The target was a bacterial triosephosphate isomerase, a glycolytic enzyme, represented here by part of its chain.

Target sequence: MARRPLVMGNWKLNGSKAFTKELIEGLKAELANVNGCDVAIAPPVMYLAEAETALVGSKIVLGAQNVDVNVKGAFTGDISTEMLKDFGAKYIIIGHSERRTYHKESDEFIAKKFAALKKQV

Starting nanobody (VHH) sequence: QVQLQESGGGLVQAGGSLRLSCAASGSIADDDMMGWYRQAPGKQREFVAISWGILNVKAGSVKGRFTISRDNAKNTVYLQMNSLEPEDTAVYYCNVRTDYGEYWGQGTQVTVSA

The site comprised a helix spanning F19 to L31, strand residues V7 to N10 and V39, loops carrying W11, K12, N14 and V34 to C37, and a patch around S97. Numbering ran sequentially along each chain and followed no antibody scheme. All structures and binding effects were computed rather than measured, and may be mistaken.

The starting nanobody placed framework residue F47 and its CDR2 loop along the target's helix and neighbouring strands, while CDR3 reached target K12, N14 and S97. Each variant was made from, and compared with, the working design, meaning the best obtained up to that point. All mutations were in the binder.

I50->M, V57->R and G101->A together gave what was likely a far poorer binder than the starting design. In CDR2, I50 had rested against target F19, and V57 against target G26, L27 and E30, whereas G101 in CDR3 only grazed target K12 and E98. The variant could not be placed reliably on the target. A long, charged arginine may have fitted badly against the helix, but the effects of the mutations could not be separated.

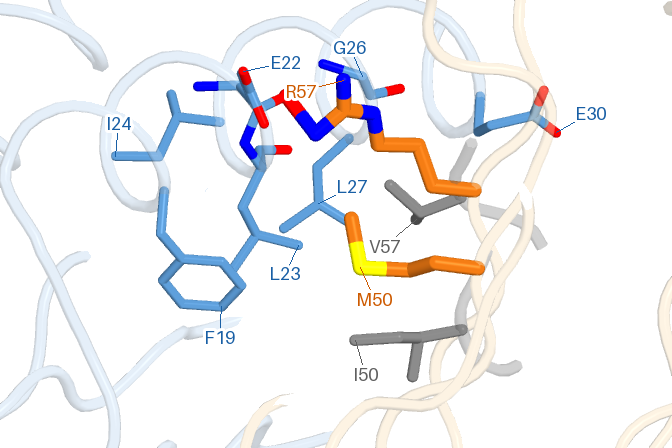
V57->R and I50->M near target F19, L23, G26, L27 and E30, with old side chains gray, new ones orange and target residues blue. In every panel, a dashed line is a polar contact in that particular model; the discussion ignores those that don't recur across predictions.

Once K58->G was introduced in CDR2, predicted binding became weaker. Both lysine and glycine made only marginal contact with target G26, so the contacts did not explain the loss. Glycine may have made the loop more flexible and thus costlier to order on binding.

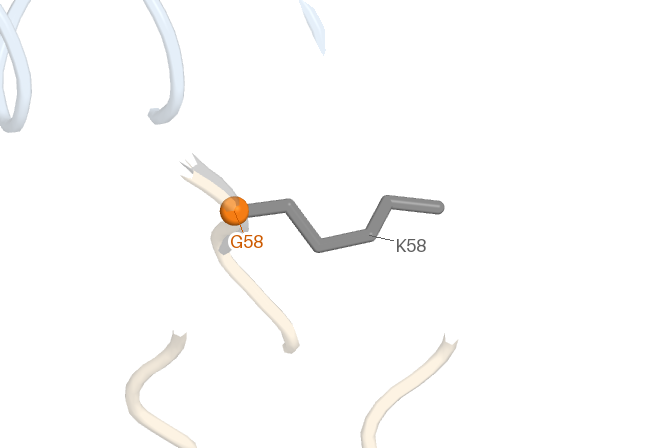
K58->G, with no target residue close enough to be drawn.

For N56->R in CDR2, the prediction was essentially no change, and the working design was retained. Residue 56 hydrogen-bonded to target E30 through its backbone both before and after. Such a bond requires no particular side chain, and the positive charge brought no evident benefit despite the nearby glutamate.

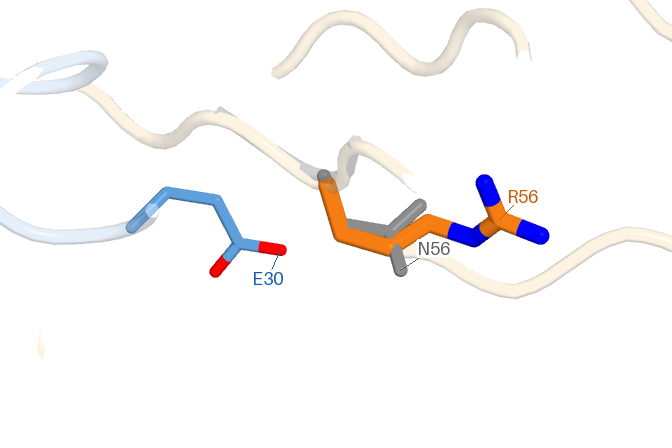
N56->R beside target E30.

W52->Y, N56->K and R97->I in combination likely bound much less well than the working design. W52 in CDR2 had covered target V7, G9 and L27, N56 had supplied the backbone bond to target E30, and R97 in CDR3 had lain along target K12 and N14. No dependable complex emerged. Since position 56 had already accepted a basic residue, the smaller ring at 52 or the branched side chain at 97 seemed the likelier cause.

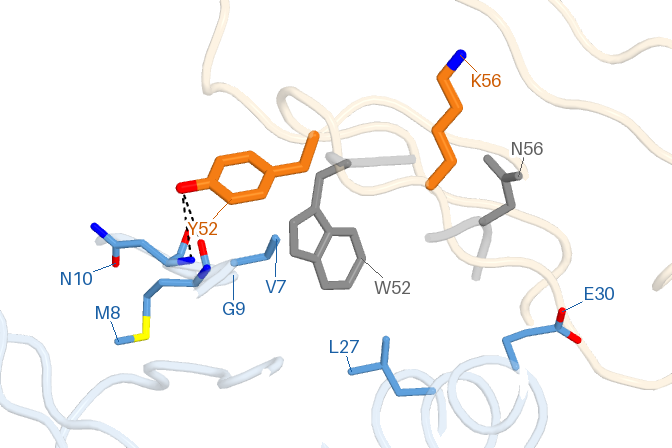
W52->Y and N56->K with target V7 to N10, L27 and E30.

With I54->M, T98->S and Y100->M introduced, the nanobody was predicted to bind more tightly, and this variant became the working design. In CDR2, I54 had touched target V34 and C37, while M54 touched V34. In CDR3, S98 preserved the backbone hydrogen bond to target K12, and M100 had no persistent contact where tyrosine had met target S97. The contacts thus offered no clear explanation. Flexible methionine may have suited the nonpolar loop around V34, but no single mutation could be credited.

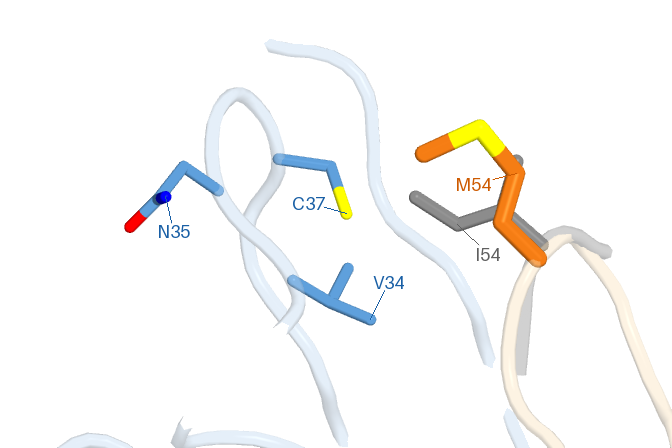
I54->M beside target V34, N35 and C37.

For W52->E, the expected result was much worse binding, and the complex could no longer be modelled with confidence. In the working design, the tryptophan lay against target V7, G9 and L27 and hydrogen-bonded to the backbone of target M8. Glutamate presumably sacrificed this broad contact while bringing a charge onto a nonpolar surface. The result also fitted the idea that tyrosine had been too small a replacement.

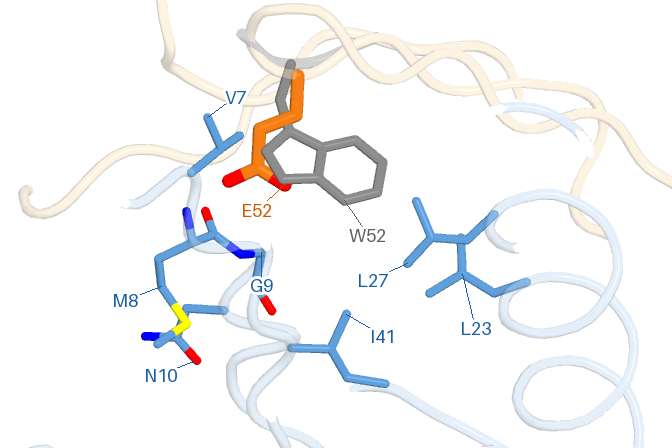
W52->E overlaid on the earlier design's pose, with target V7 to N10, L23, L27 and I41.

N56->Y left the binder likely on par with the working design and was not carried forward. The backbone hydrogen bond to target E30 persisted. With an aromatic residue now tolerated as well as a basic one, this position appeared to contribute mainly through its main chain.

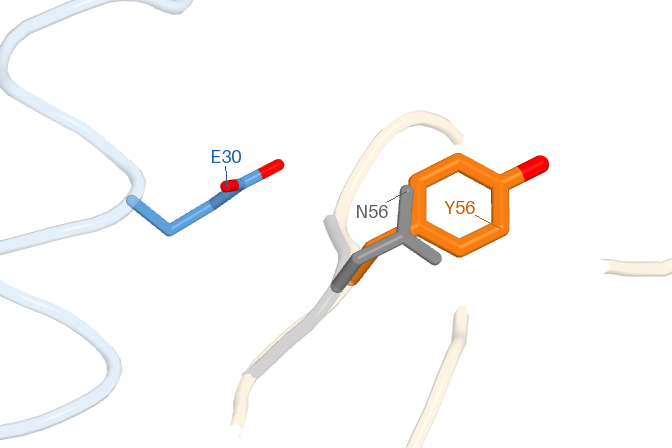
N56->Y next to target E30.

After N56->K, K58->T and E102->S were introduced, modelled binding was far weaker, with no well-defined arrangement of the two chains. Previously, N56 had bonded to target E30, K58 had brushed target E22 and G26, and E102 in CDR3 had hydrogen-bonded to target N14. Serine may have been too short to reach N14, although position 58 had also proved sensitive to mutation.

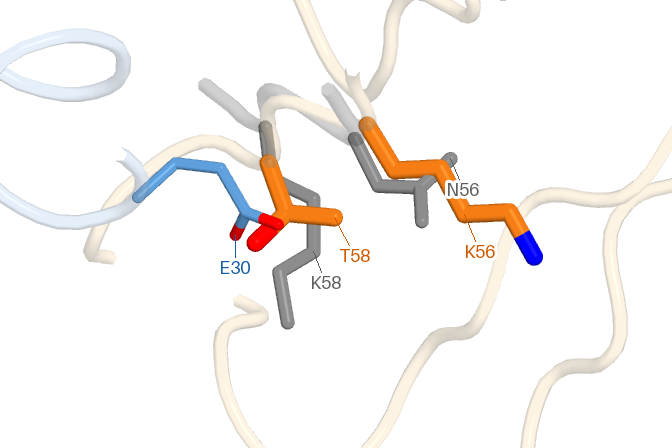
K58->T and N56->K in the vicinity of target E30.

For R97->K, the prediction was better binding, and the mutation was adopted into the working design. Arginine had contacted target K12 and N14, whereas lysine lay against W11 and K12. The positive charge was conserved, so the gain probably reflected shape: without the broad guanidinium group, the slimmer side chain could lay its methylene groups beside the tryptophan.

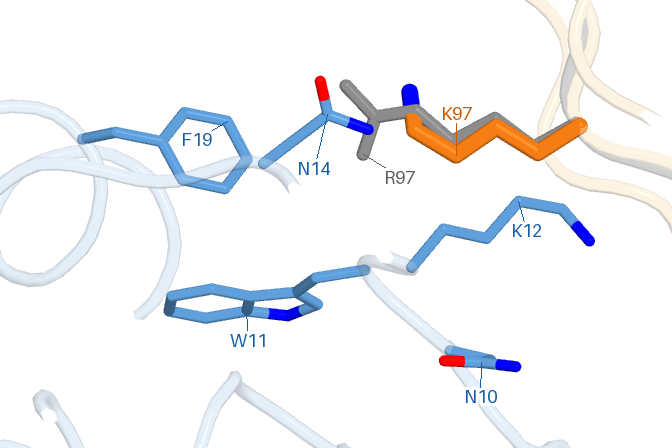
R97->K among target N10, W11, K12, N14 and F19.

M54->I, K58->R and K97->R together yielded a binder likely far inferior to the working design. I54 kept target V34 and C37 but lacked the G36 contact that M54 had by then acquired, and R97 shifted from target W11 back to N14. R58, in place of a lysine that had only skimmed target G26, formed a salt bridge with target E30, and binder L55 gained contact with target V34.

However, E30 lost both its bond to the N56 backbone and its contact with binder V57. The salt bridge may therefore have displaced more useful interactions, though the two reversions prevented blaming R58 alone.

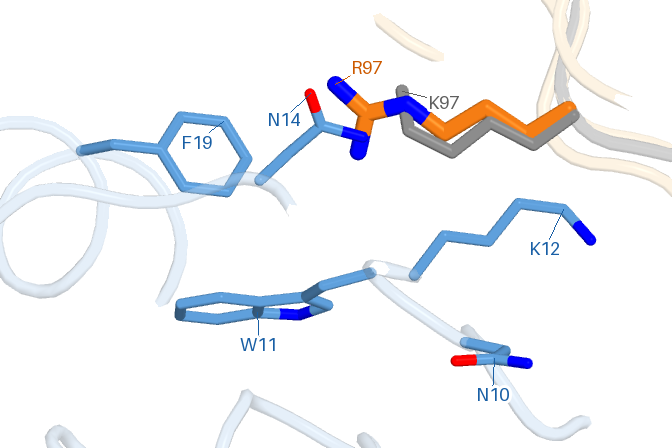
K97->R with target N10, W11, K12, N14 and F19.

Once V57->S was introduced, the nanobody became a much weaker binder in the model. Valine had sat against target G26, L27 and E30. Serine contacted L23, G26 and L27 and hydrogen-bonded to the backbone of L23 and L27. Elsewhere, binder M33 gained target N10 and W11 and binder L55 gained target V34, but the binder's W52, M54 and N56 lost target V7, G36 and E30, respectively. The small polar residue apparently let CDR2 settle differently, and its new hydrogen bonds did not compensate for the original fit.

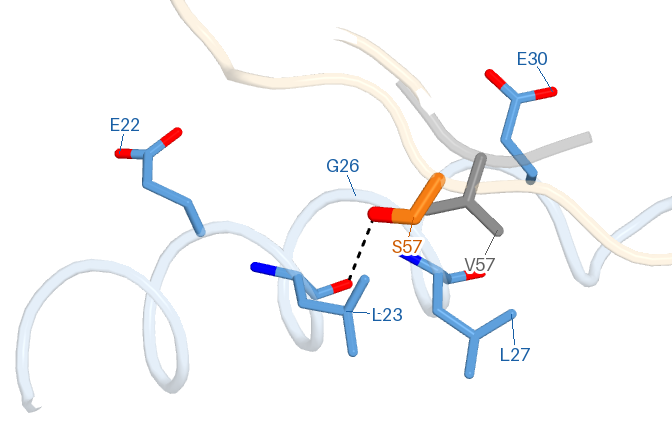
V57->S against target E22, L23, G26, L27 and E30.

For S98->D, D99->P and E102->Y, all in CDR3, the forecast was much worse binding, and no credible binding mode was found. S98 and D99 had formed backbone hydrogen bonds to target K12 and S97, respectively, and E102 had bonded to target N14. Proline lacks an amide hydrogen and restricts the main chain, so it may have distorted the loop, but either accompanying mutation could have contributed.

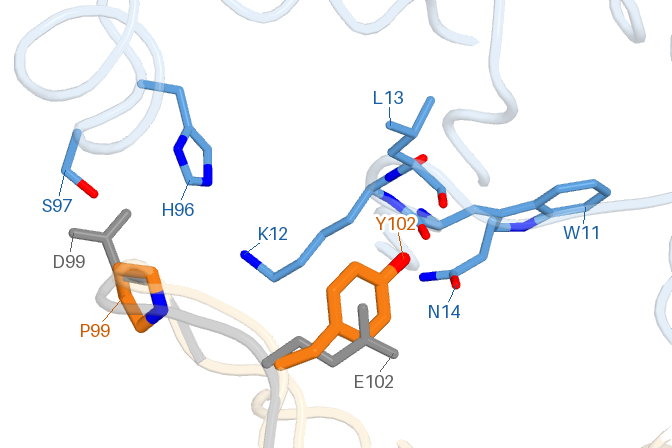
D99->P and E102->Y overlaid on the earlier design's pose, with target W11 to N14, H96 and S97.

N56->F, V57->L and E102->V likely made a far poorer binder than the working design, and its position on the target was uncertain. The original residues had provided the backbone bond to target E30, the fit against target G26, L27 and E30, and the bond to target N14. Phenylalanine resembled the tolerated tyrosine at 56. More plausible causes were crowding by leucine against the helix and the inability of the valine side chain to hydrogen-bond.

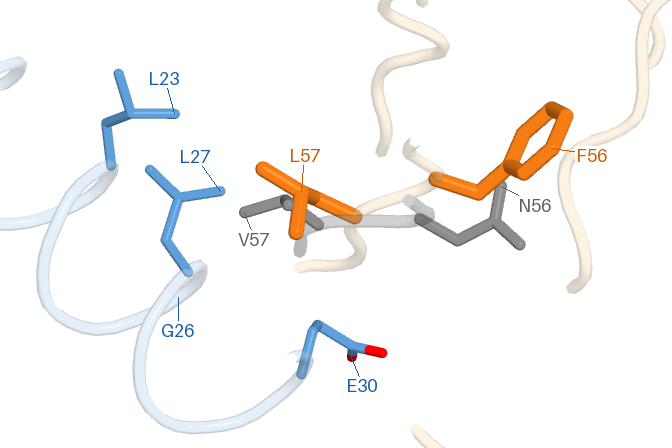
V57->L and N56->F near target L23, G26, L27 and E30.

With S98->T, the binder was predicted to be neither tighter nor weaker, and serine was kept. Both residues made the backbone hydrogen bond to target K12. Because this reversion was roughly neutral, the earlier three-mutation gain probably owed more to M54, M100 or both than to S98.

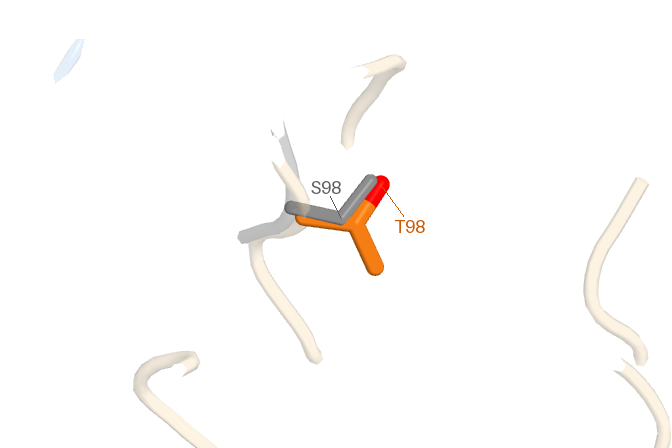
S98->T, with no target residue near enough to appear.

For L55->I in CDR2, the likely result was worse binding. Leucine had contacted target V7, E30 and V39, while isoleucine retained V39 and moved toward V34. Binder M33 picked up target N10, but M54 lost target G36, and both N56 and V57 lost target E30. As the two isomers are similarly hydrophobic, branching nearer the backbone seemed to have shortened the reach toward V7 and shifted the loop.

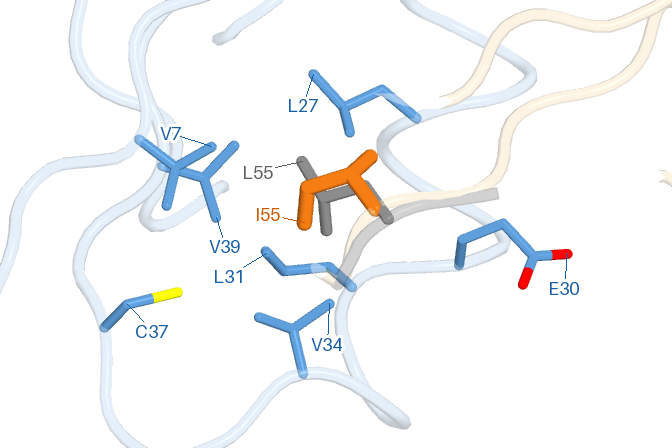
L55->I among target V7, L27, E30, L31, V34, C37 and V39.

D99->T gave a binder likely poorer than the working design. The backbone hydrogen bond to target S97 survived, leaving the loss unexplained by the contacts. Aspartate may have helped shape CDR3 or offered a favourable charge near target K12.

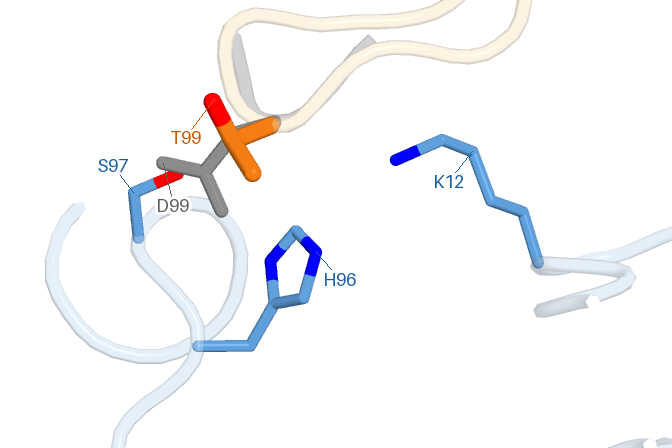
D99->T near target K12, H96 and S97.

Once L55->G was introduced, computed binding fell sharply, and the variant lacked a trustworthy bound structure. Glycine removed the side chain that had met target V7, E30 and V39, presumably leaving a nonpolar hollow unfilled and loosening CDR2. Together with the isoleucine result, this suggested that both volume and shape mattered here.

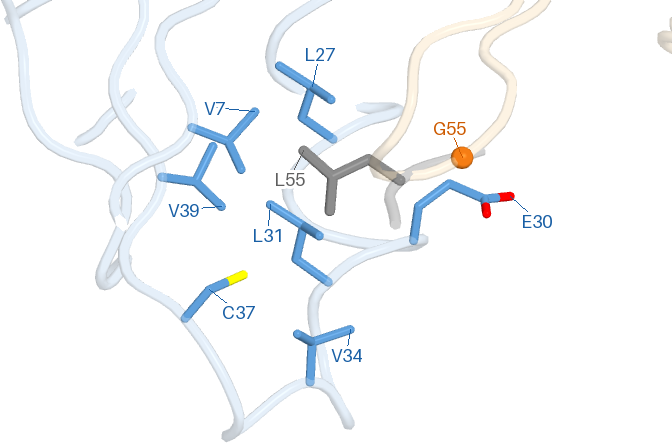
L55->G with target V7, L27, E30, L31, V34, C37 and V39.

For D99->M, the prediction was worse binding. The backbone bond to target S97 again remained. The binder's M33, W52 and L55 gained target N10, L23 and V34, respectively, while M54 lost target G36. These additional contacts brought no net advantage. As with threonine, removal of the carboxylate was a plausible cause, although no salt bridge from D99 had been identified.

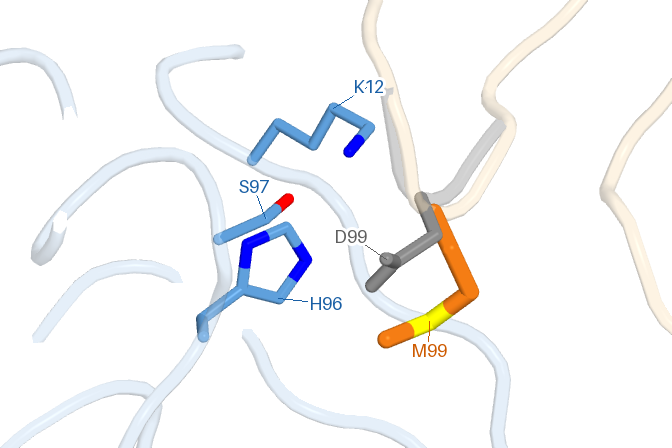
D99->M beside target K12, H96 and S97.

V57->H likely produced a much poorer binder than the working design, with no convincing placement on the target. Valine had nestled against target G26, L27 and E30, where the absence of a side chain at G26 allowed close approach to the helix. A larger, polar ring probably could not fit. Taken with the serine variant, and less directly those containing arginine or leucine, this pointed to a preference for a compact nonpolar residue.

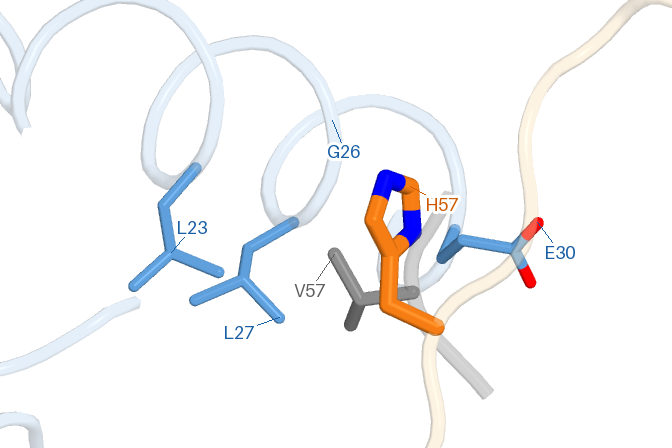
V57->H against target L23, G26, L27 and E30.

The best design overall carried I54->M, R97->K, T98->S and Y100->M. It was predicted to bind far better than the starting nanobody, through a confidently modelled interface.

Final sequence: QVQLQESGGGLVQAGGSLRLSCAASGSIADDDMMGWYRQAPGKQREFVAISWGMLNVKAGSVKGRFTISRDNAKNTVYLQMNSLEPEDTAVYYCNVKSDMGEYWGQGTQVTVSA

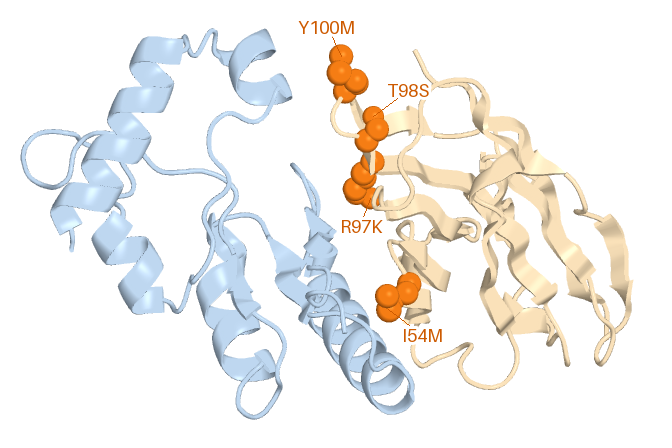
The final complex, with the target pale blue, the binder pale orange and side chains differing from the start shown as orange spheres.

Overall, the predictions favoured a closely fitted, nonpolar CDR2. This meant a broad tryptophan at binder position 52 over target V7, G9 and L27, leucine at 55 reaching target V7 and V39, and compact valine at 57 against target G26, L27 and E30. Methionine at 54 lay along target V34, G36 and C37, although its contribution was never isolated. Binder M33 met target G9, F47 and I50 met target F19, and G60 bonded to target E22, but none of these was tested alone.

In CDR3, the predictions favoured lysine over arginine at 97, beside target W11 and K12, and aspartate at 99. Backbone hydrogen bonds from binder positions 56, 98 and 99 reached target E30, K12 and S97, with latitude for arginine or tyrosine at 56 and threonine at 98. K58 was best left in place, as probably was E102, which bonded to target N14 but was only changed in combination.

The models argued against a negative charge at 52, a smaller or differently branched residue at 55, polar or bulky residues at 57, glycine at 58 and loss of the acid at 99. New hydrogen bonds or salt bridges did not improve predicted binding when they came at the expense of the existing fit of CDR2 around target E30.